The target is a bacterial response regulator receiver protein.

Target sequence: MKILIVEDDFASRKLMENLLKEFGDYDSVVDGEEALQAFRISLEDKTPYDLICLDIMLPKLDGQTVLREVRRIEEERGILGLDGAKVIMTTALGDAVNVMTAFRSQCEGYIQKPITKEKLVSMMLDLGLLAH

Starting nanobody, numbered sequentially along the chain: QVQLVESGGGLVQPGGSLRLSCAASGFILGIYFMGWYRQAPGKQRELVARFFSGGSTDYADSVKGRFTISGDNAKNTVYLQMNSLKPEDTAVYYCNAFVNTGGGYDYGVLYWGQGTQVTVSS

Predicted starting complex, target first:
């Protein structure tokens, strides 16, 4: 499994790296512009990400903008529906309904920080990224 | 595992109407919202409408005034009444649901149905 971690907070980013490293290779980026650059490169190199863990609150381009652009880039490449990268949104913000109301582009899940191994494993199982 | 079952798609003439329904089943502690997206050939899925558990609704600009979403929280079911259909409404319509499967308000999964075809013939 190839994973992109998009997180500007150092402590949160290191936590995510430590939790996810046992499930696959990962890249970590700190803003929305780097996220899109990494994503485009992965498609050009034919080594697409299976999972993107995307912070909603990012410098430069916010997580909603990044998600919209990821889906647009996939569309340009004919990658549609459930064939694209699985995107899990993460945030320190509470109230999943209020947060997800602003999201109109396709994503696969939502986890409020702090991220735990239990939440990540449960999410990956729910998304079919892990087998029983 | 949560499953979504759509029904009500079909072929209709321009100006016609269809009513879609979608029921969620499986291990569900709660549904935050249910909704409809649509996918035209070669395009990503776009939001059509959402029904929130509190009763509020959300629509794409392109369907506002023509489509009406409603829900039955007791049945975990959402309905989409589509009136004044146009050829540009032709797409596969997917139900989705943002579901609490045990993580509370700090965790949610979006499930998708298999889709139902809506064709507005010229």
């Amino acid at each position: 499994m190839k994973i992109l971690i998009v997180e500007d907070d150092f402590a949160s980013r290191k936590l995510m790296e430590n939790l996810l490293k046992e499930f696959g290779d990962y890249d970590s980026v700190v803003d929305g512009e780097e996220a899109l650059q990494a994503f485009r490169i992965s498609l050009e190199d034919k080594t697409p990400y299976d999972l993107i863990c995307l912070d909603i609150m990012l410098p430069k381009l916010d997580g909603q903008t990044v998600l919209r652009e990821v889906r647009r880039i996939e569309e340009e490449r004919g990658i549609l529906g459930l064939d694209g990268a699985k995107v899990i949104m993460t945030t320190a913000l509470g109230d999943a309904v209020n947060v997800m109301t602003a999201f109109r582009s396709q994503c696969e899940g939502y986890i409020q920080k702090p991220i735990t191994k239990e939440k990540l494993v449960s999410m990956m199982l729910d998304l079919g990224l892990l087998a029983h | 595992q949560v499953q979504l079952v759509e029904s009500g798609g079909g072929l209709v003439q321009p100006g016609g109407s269809l009513r879609l329904s979608c029921a969620a089943s499986g291990f569900i502690l709660g549904i935050y919202f249910m909704g409809w997206y649509r996918q035209a050939p070669g395009k990503q899925r776009e939001l059509v409408a959402r029904f929130f558990s509190g009763g509020s609704t959300d629509y794409a600009d392109s369907v506002k005034g023509r489509f009406t979403i409603s829900g039955d929280n007791a049945k975990n079911t959402v309905y989409l009444q589509m009136n004044s259909l146009k050829p540009e409404d032709t797409a596969v319509y997917y139900c989705n649901a943002f579901v609490n499967t045990g993580g509370g308000y700090d965790y949610g999964v979006l499930y998708w149905g298999q889709g139902t075809q809506v064709t507005v013939s010229s």

All structures and binding outcomes here were computed, not measured.

## Step 1: Y32M

With Y32M in CDR1, predicted affinity diminished versus the starting design. Tyrosine had rested against target V97, whereas methionine lay against target M100. Binder F52 also lost target V97, and binder F98 lost target A96, suggesting poorer coverage of that end of the helix. The mutation was dropped.

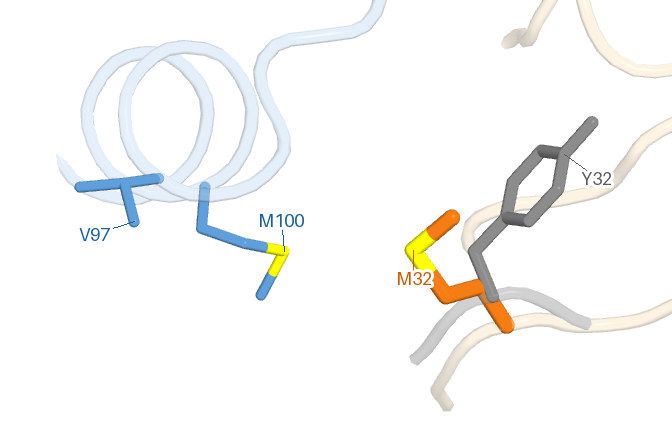
Y32M beside target V97 and M100, with the old side chain gray, the new one orange and target residues blue. Only one of the repeated predictions is pictured each time, with dashes for its possible hydrogen bonds; the text goes by what most predictions agree on, which may be fewer bonds.

## Step 2: Y32L and T101R

Making Y32L in CDR1 and T101R in CDR3 would probably improve binding over the starting design. Leucine kept target V97 and added A96, while arginine turned a glancing contact with target D126 into a salt bridge. Either could have outweighed the two hydrogen bonds that binder Y107 lost to the target backbone. Both mutations were carried forward.

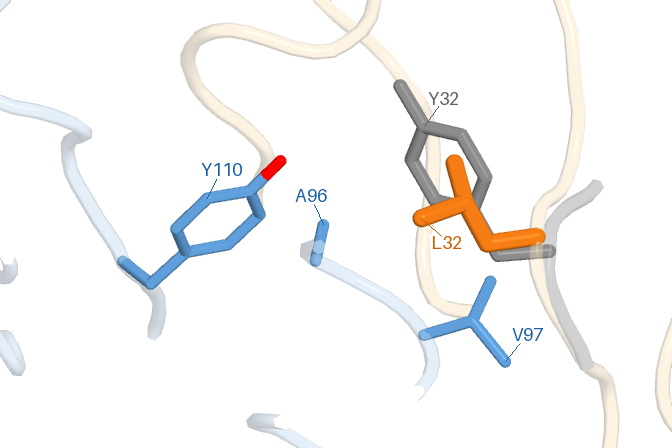
Y32L with target A96, V97 and Y110.

## Step 3: Y105I and Y107D

Per the model, Y105I and Y107D in CDR3 sharply lowered affinity relative to the best design so far. Y105 had made a backbone hydrogen bond to target Y110, and Y107 had leaned on target I111 and K119. The mutant could not be placed reliably and was discarded. A carboxylate near nonpolar I111 may have been costly, but neither mutation was tested alone.

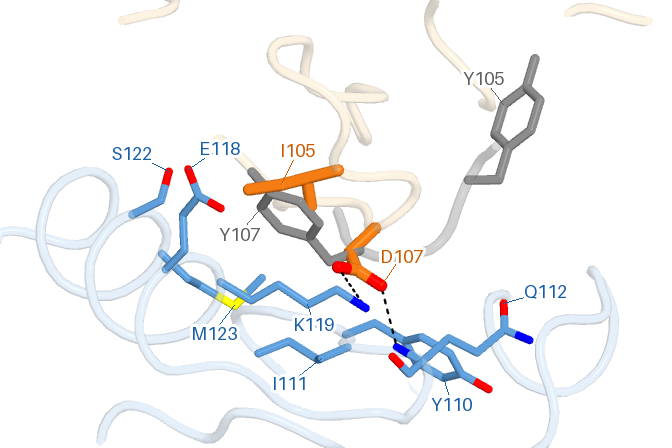
Y105I and Y107D near target Y110, I111, K119 and M123.

## Step 4: F33V and D106H

For F33V in CDR1 with D106H in CDR3, predicted binding went steeply downward. Position 33 traded target M100 for F103. Histidine kept the backbone pairing with target Q112 and added contacts there, but gave up aspartate's salt bridge to target K119, a plausible cost. Binder Y37 and Q44, in the framework, also lost hydrogen bonds. The pair was not kept.

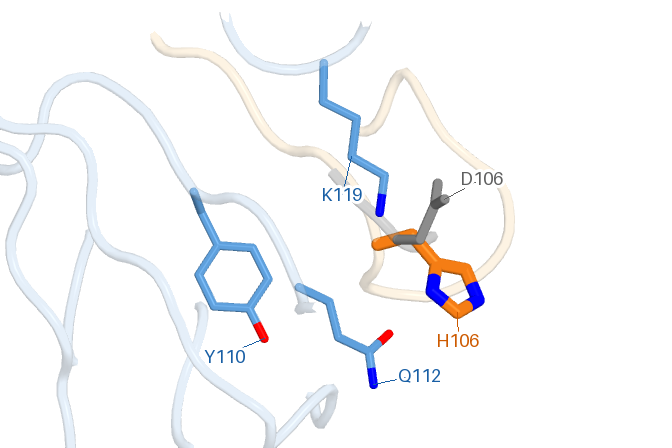
D106H with target Y110, Q112 and K119.

## Step 5: F98V

F98V in CDR3 was a probable large impairment. Phenylalanine had spanned target M100 and Y110; valine reached only target F103, and the nanobody shifted, losing framework hydrogen bonds. Valine was perhaps too short to fill this hydrophobic space, and F98 stayed.

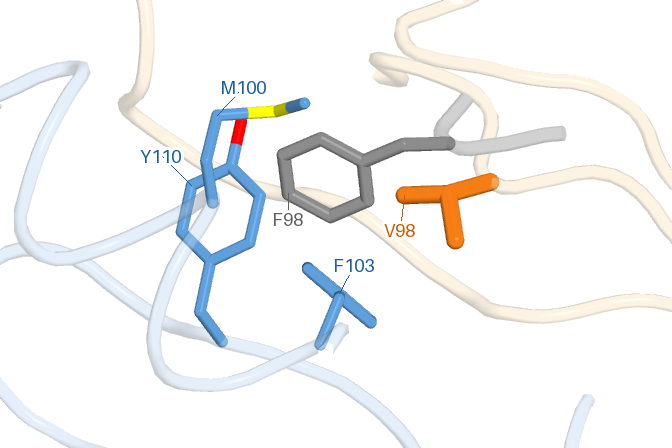
F98V among target M100, F103 and Y110.

## Step 6: L110N

With L110N in CDR3, predicted affinity remained about that of the best design so far. Leucine's packing against target C107 became a hydrogen bond to that residue's backbone, while the main-chain pairing with target E108 survived. The exchange appeared roughly even, and leucine was retained.

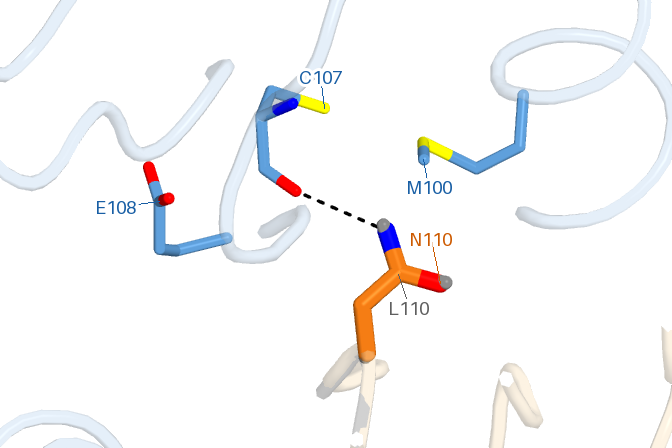
L110N near target M100, C107 and E108.

## Step 7: L110E and Y111T

Making L110E and Y111T in CDR3 would probably compromise binding severely. Leucine had contacted target C107 and E108, and tyrosine had hydrogen-bonded to target D126. No dependable binding geometry emerged, so the reasons are conjecture: glutamate might have repelled E108, and threonine might have fallen short of D126. Neither was kept.

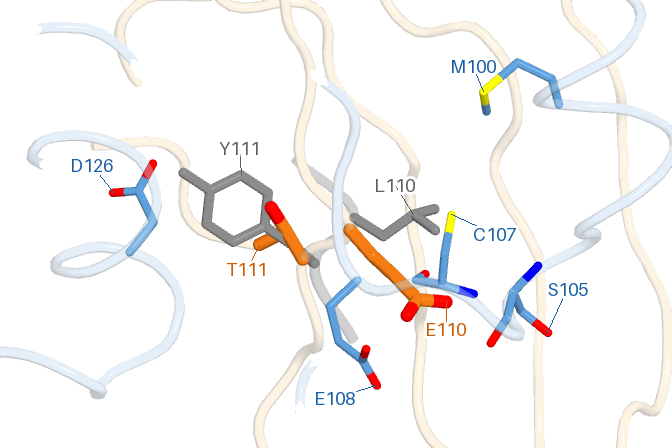
L110E and Y111T with target C107, E108 and D126.

## Step 8: F52Y and D58S

Per the model, F52Y and D58S in CDR2 greatly lowered affinity. Position 52 stayed against target V97 and exchanged packing on target T101 for a hydrogen bond. Serine lost aspartate's salt bridge to target R104, which also parted from binder L47. Leaving that arginine without an acidic partner was a plausible cause, though not one tested separately. The pair was dropped.

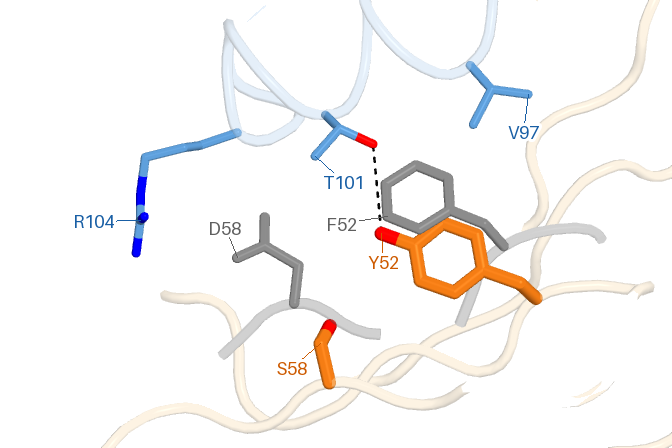
F52Y and D58S with target V97, T101 and R104.

## Step 9: F98Y and V109P

For F98Y with V109P, both in CDR3, expected binding moved far downward. Proline kept valine's contacts with target M123 and D126 and added L127. Position 98 left target M100 and Y110 for F103, and the nanobody shifted, as in step 5. A hydroxyl in a nonpolar site or proline's backbone constraint could have been responsible. Both were set aside.

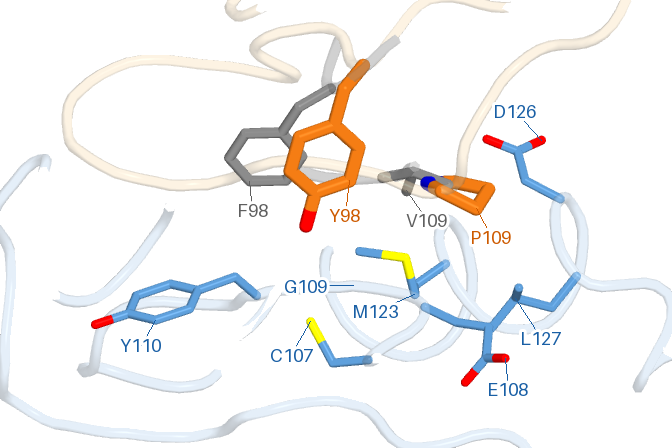
F98Y and V109P near target Y110, M123, D126 and L127.

## Step 10: D58E

D58E in CDR2 was a probable major impairment. Glutamate preserved the salt bridge to target R104, but binder Y37 and Q44 lost hydrogen bonds as binder F33 met target F103. The extra methylene may have nudged the interface into a fit that suited this particular sequence poorly. The best design so far was unchanged.

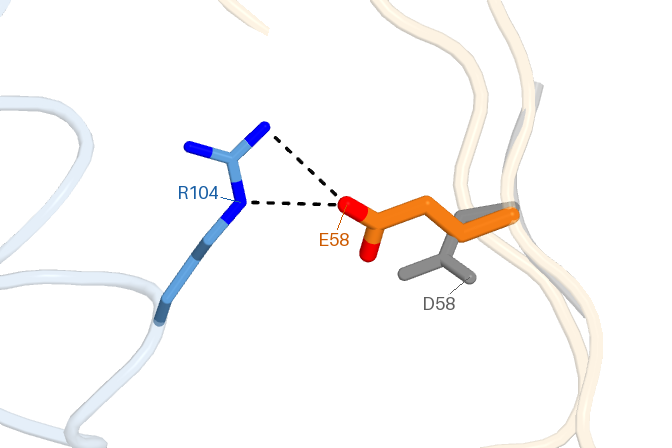
D58E beside target R104, with the old binder laid onto the new pose.

## Step 11: R101S and Y107T

With R101S and Y107T in CDR3, predicted affinity was essentially retained. Serine gave up the salt bridge to target D126, threonine preserved tyrosine's contacts with target I111 and K119, and binder G103 gained a backbone hydrogen bond to target S122. The bridge thus seemed replaceable here, but the pair was not adopted.

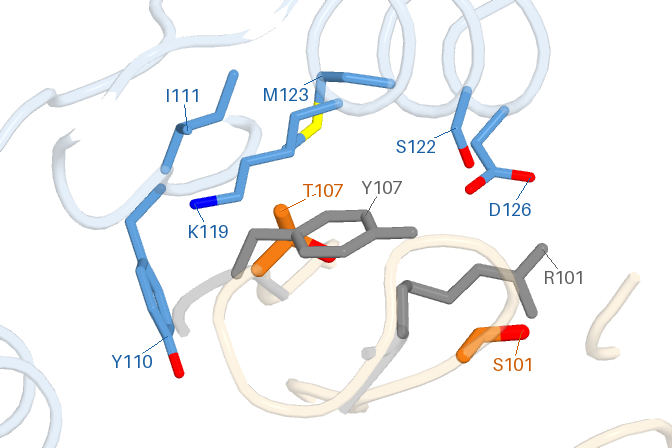
R101S and Y107T with target I111, K119, S122 and D126.

## Step 12: F33V and D58E

Combining F33V in CDR1 with D58E in CDR2 would probably improve binding over the best design so far. Valine held target M100 and added F103, while glutamate kept the bridge to target R104. Binder R50 gained packing against target F103, and binder F52 against target M100 and R104.

Both mutations had appeared in much poorer designs, and the framework hydrogen bonds lost then were lost again. Perhaps the smaller residue at 33 accommodated the longer one at 58, though the contacts do not fully explain the reversal. Both were carried forward.

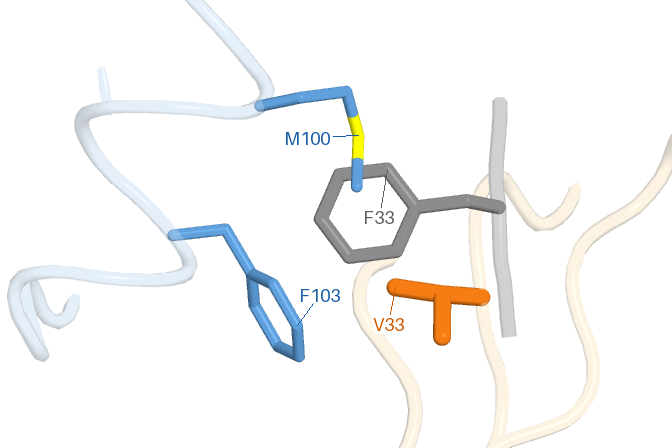
F33V with target M100 and F103.

## Step 13: N100D

Per the model, N100D in CDR3 boosted affinity. Asparagine had only grazed target Y110, whereas aspartate hydrogen-bonded to it, plausibly because a carboxylate is a strong acceptor for a tyrosine hydroxyl. Binder L32 and V109 also gained target M100 and L127, respectively, although binder Y107 let go of target S122. This became the best design so far.

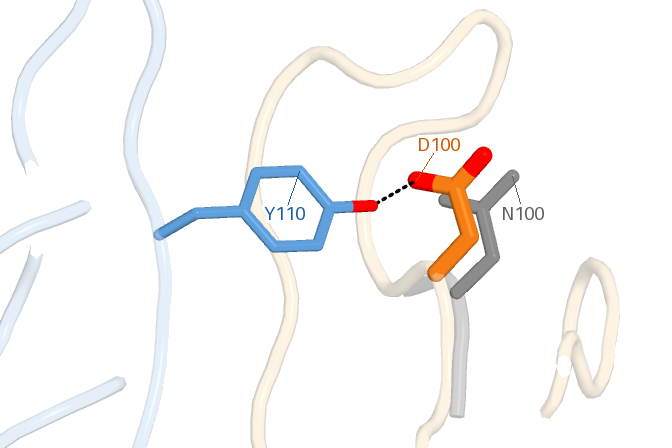
N100D beside target Y110.

## Step 14: D100I and L110M

For D100I with L110M in CDR3, computed binding turned sharply downward. Methionine reproduced leucine's contacts with target F103 and E108, but isoleucine's nonpolar side chain could not hydrogen-bond to target Y110 and scarcely met it. That made D100I the likelier cause, without proving it. Neither was retained.

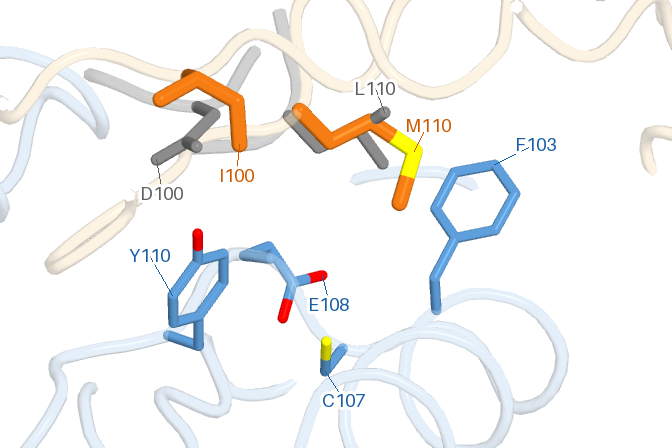
D100I and L110M with target F103, C107, E108 and Y110.

## Step 15: F98L

F98L in CDR3 was a probable wash. Leucine kept target F103 and Y110 while losing V99 and C107, and binder L32 newly reached target Y110. Leucine apparently supplied enough hydrophobic bulk, although the shorter valine had been tried in a different background. F98 remained.

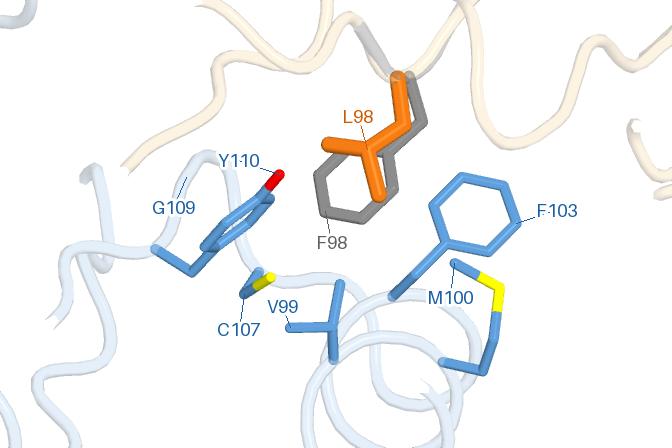
F98L among target V99, F103, C107 and Y110.

## Step 16: F52W and Y111W

With F52W in CDR2 and Y111W in CDR3, predicted affinity diminished greatly. Position 52 kept target M100 but exchanged R104 for F103. Position 111 still touched target D126 but no longer hydrogen-bonded to it, and binder D100 lost its bond to target Y110. Either larger ring may have disturbed the fit, and both were dropped.

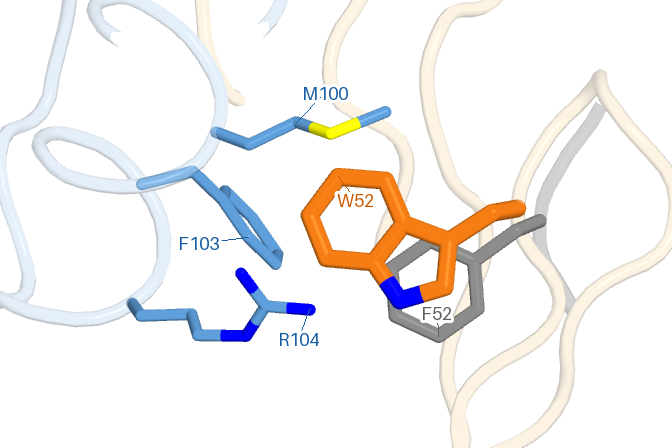
F52W with target M100, F103 and R104.

## Step 17: Y107G

Making Y107G in CDR3 would probably compromise binding badly. Tyrosine had covered target I111, K119 and M123; glycine merely brushed target Y110 and I111. Binder F98 and D100 also lost target Y110, suggesting that removing the side chain loosened the wider loop. Y107 stayed.

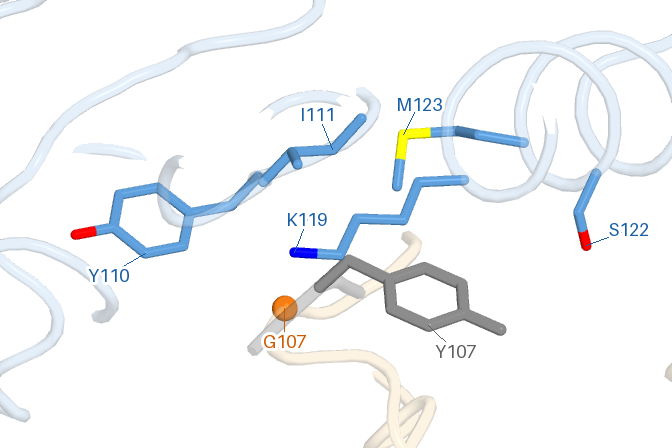
Y107G near target Y110, I111, K119 and M123.

## The final design

The best design overall came from step 13. It carried Y32L, F33V, D58E, N100D and T101R, and was predicted to bind far better than the start, with a confidently modelled interface.

Final sequence: QVQLVESGGGLVQPGGSLRLSCAASGFILGILVMGWYRQAPGKQRELVARFFSGGSTEYADSVKGRFTISGDNAKNTVYLQMNSLKPEDTAVYYCNAFVDRGGGYDYGVLYWGQGTQVTVSS

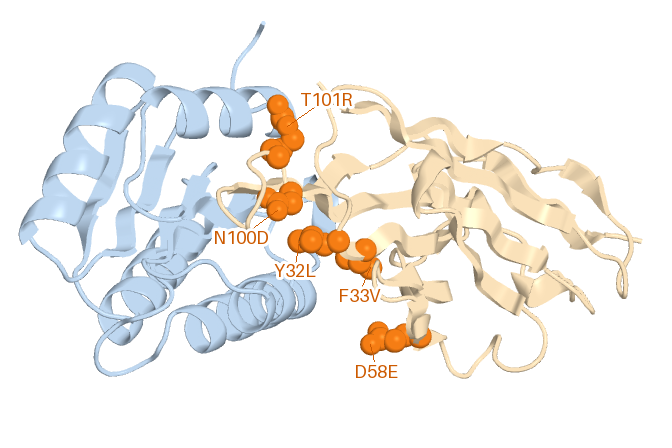
The final complex, with the target pale blue, the binder pale orange and side chains that differ from the start as orange spheres.

The predictions favor hydrophobic cover for the target helix bearing V99, M100 and F103, supplied by binder L32, V33, F52, Y105 and phenylalanine or leucine at 98. In CDR3, the backbones of binder D106, G108 and L110 paired with target Q112, Y110 and E108, while binder Y107 and V109 packed around target M123.

Around that core, they favor matched polar partners: acids at binder 58, 100 and 106 for target R104, Y110 and K119, respectively, and binder Y111 for target D126, where binder R101 seemed less essential. Glutamate at 58 was favored only alongside valine at 33.

They argue against shrinking binder 98 to valine or 107 to glycine. Less certainly, since these mutations came in pairs, they disfavor removing those three acids, adding acids at 107 or 110, and placing proline at 109 or tryptophan at 52 and 111.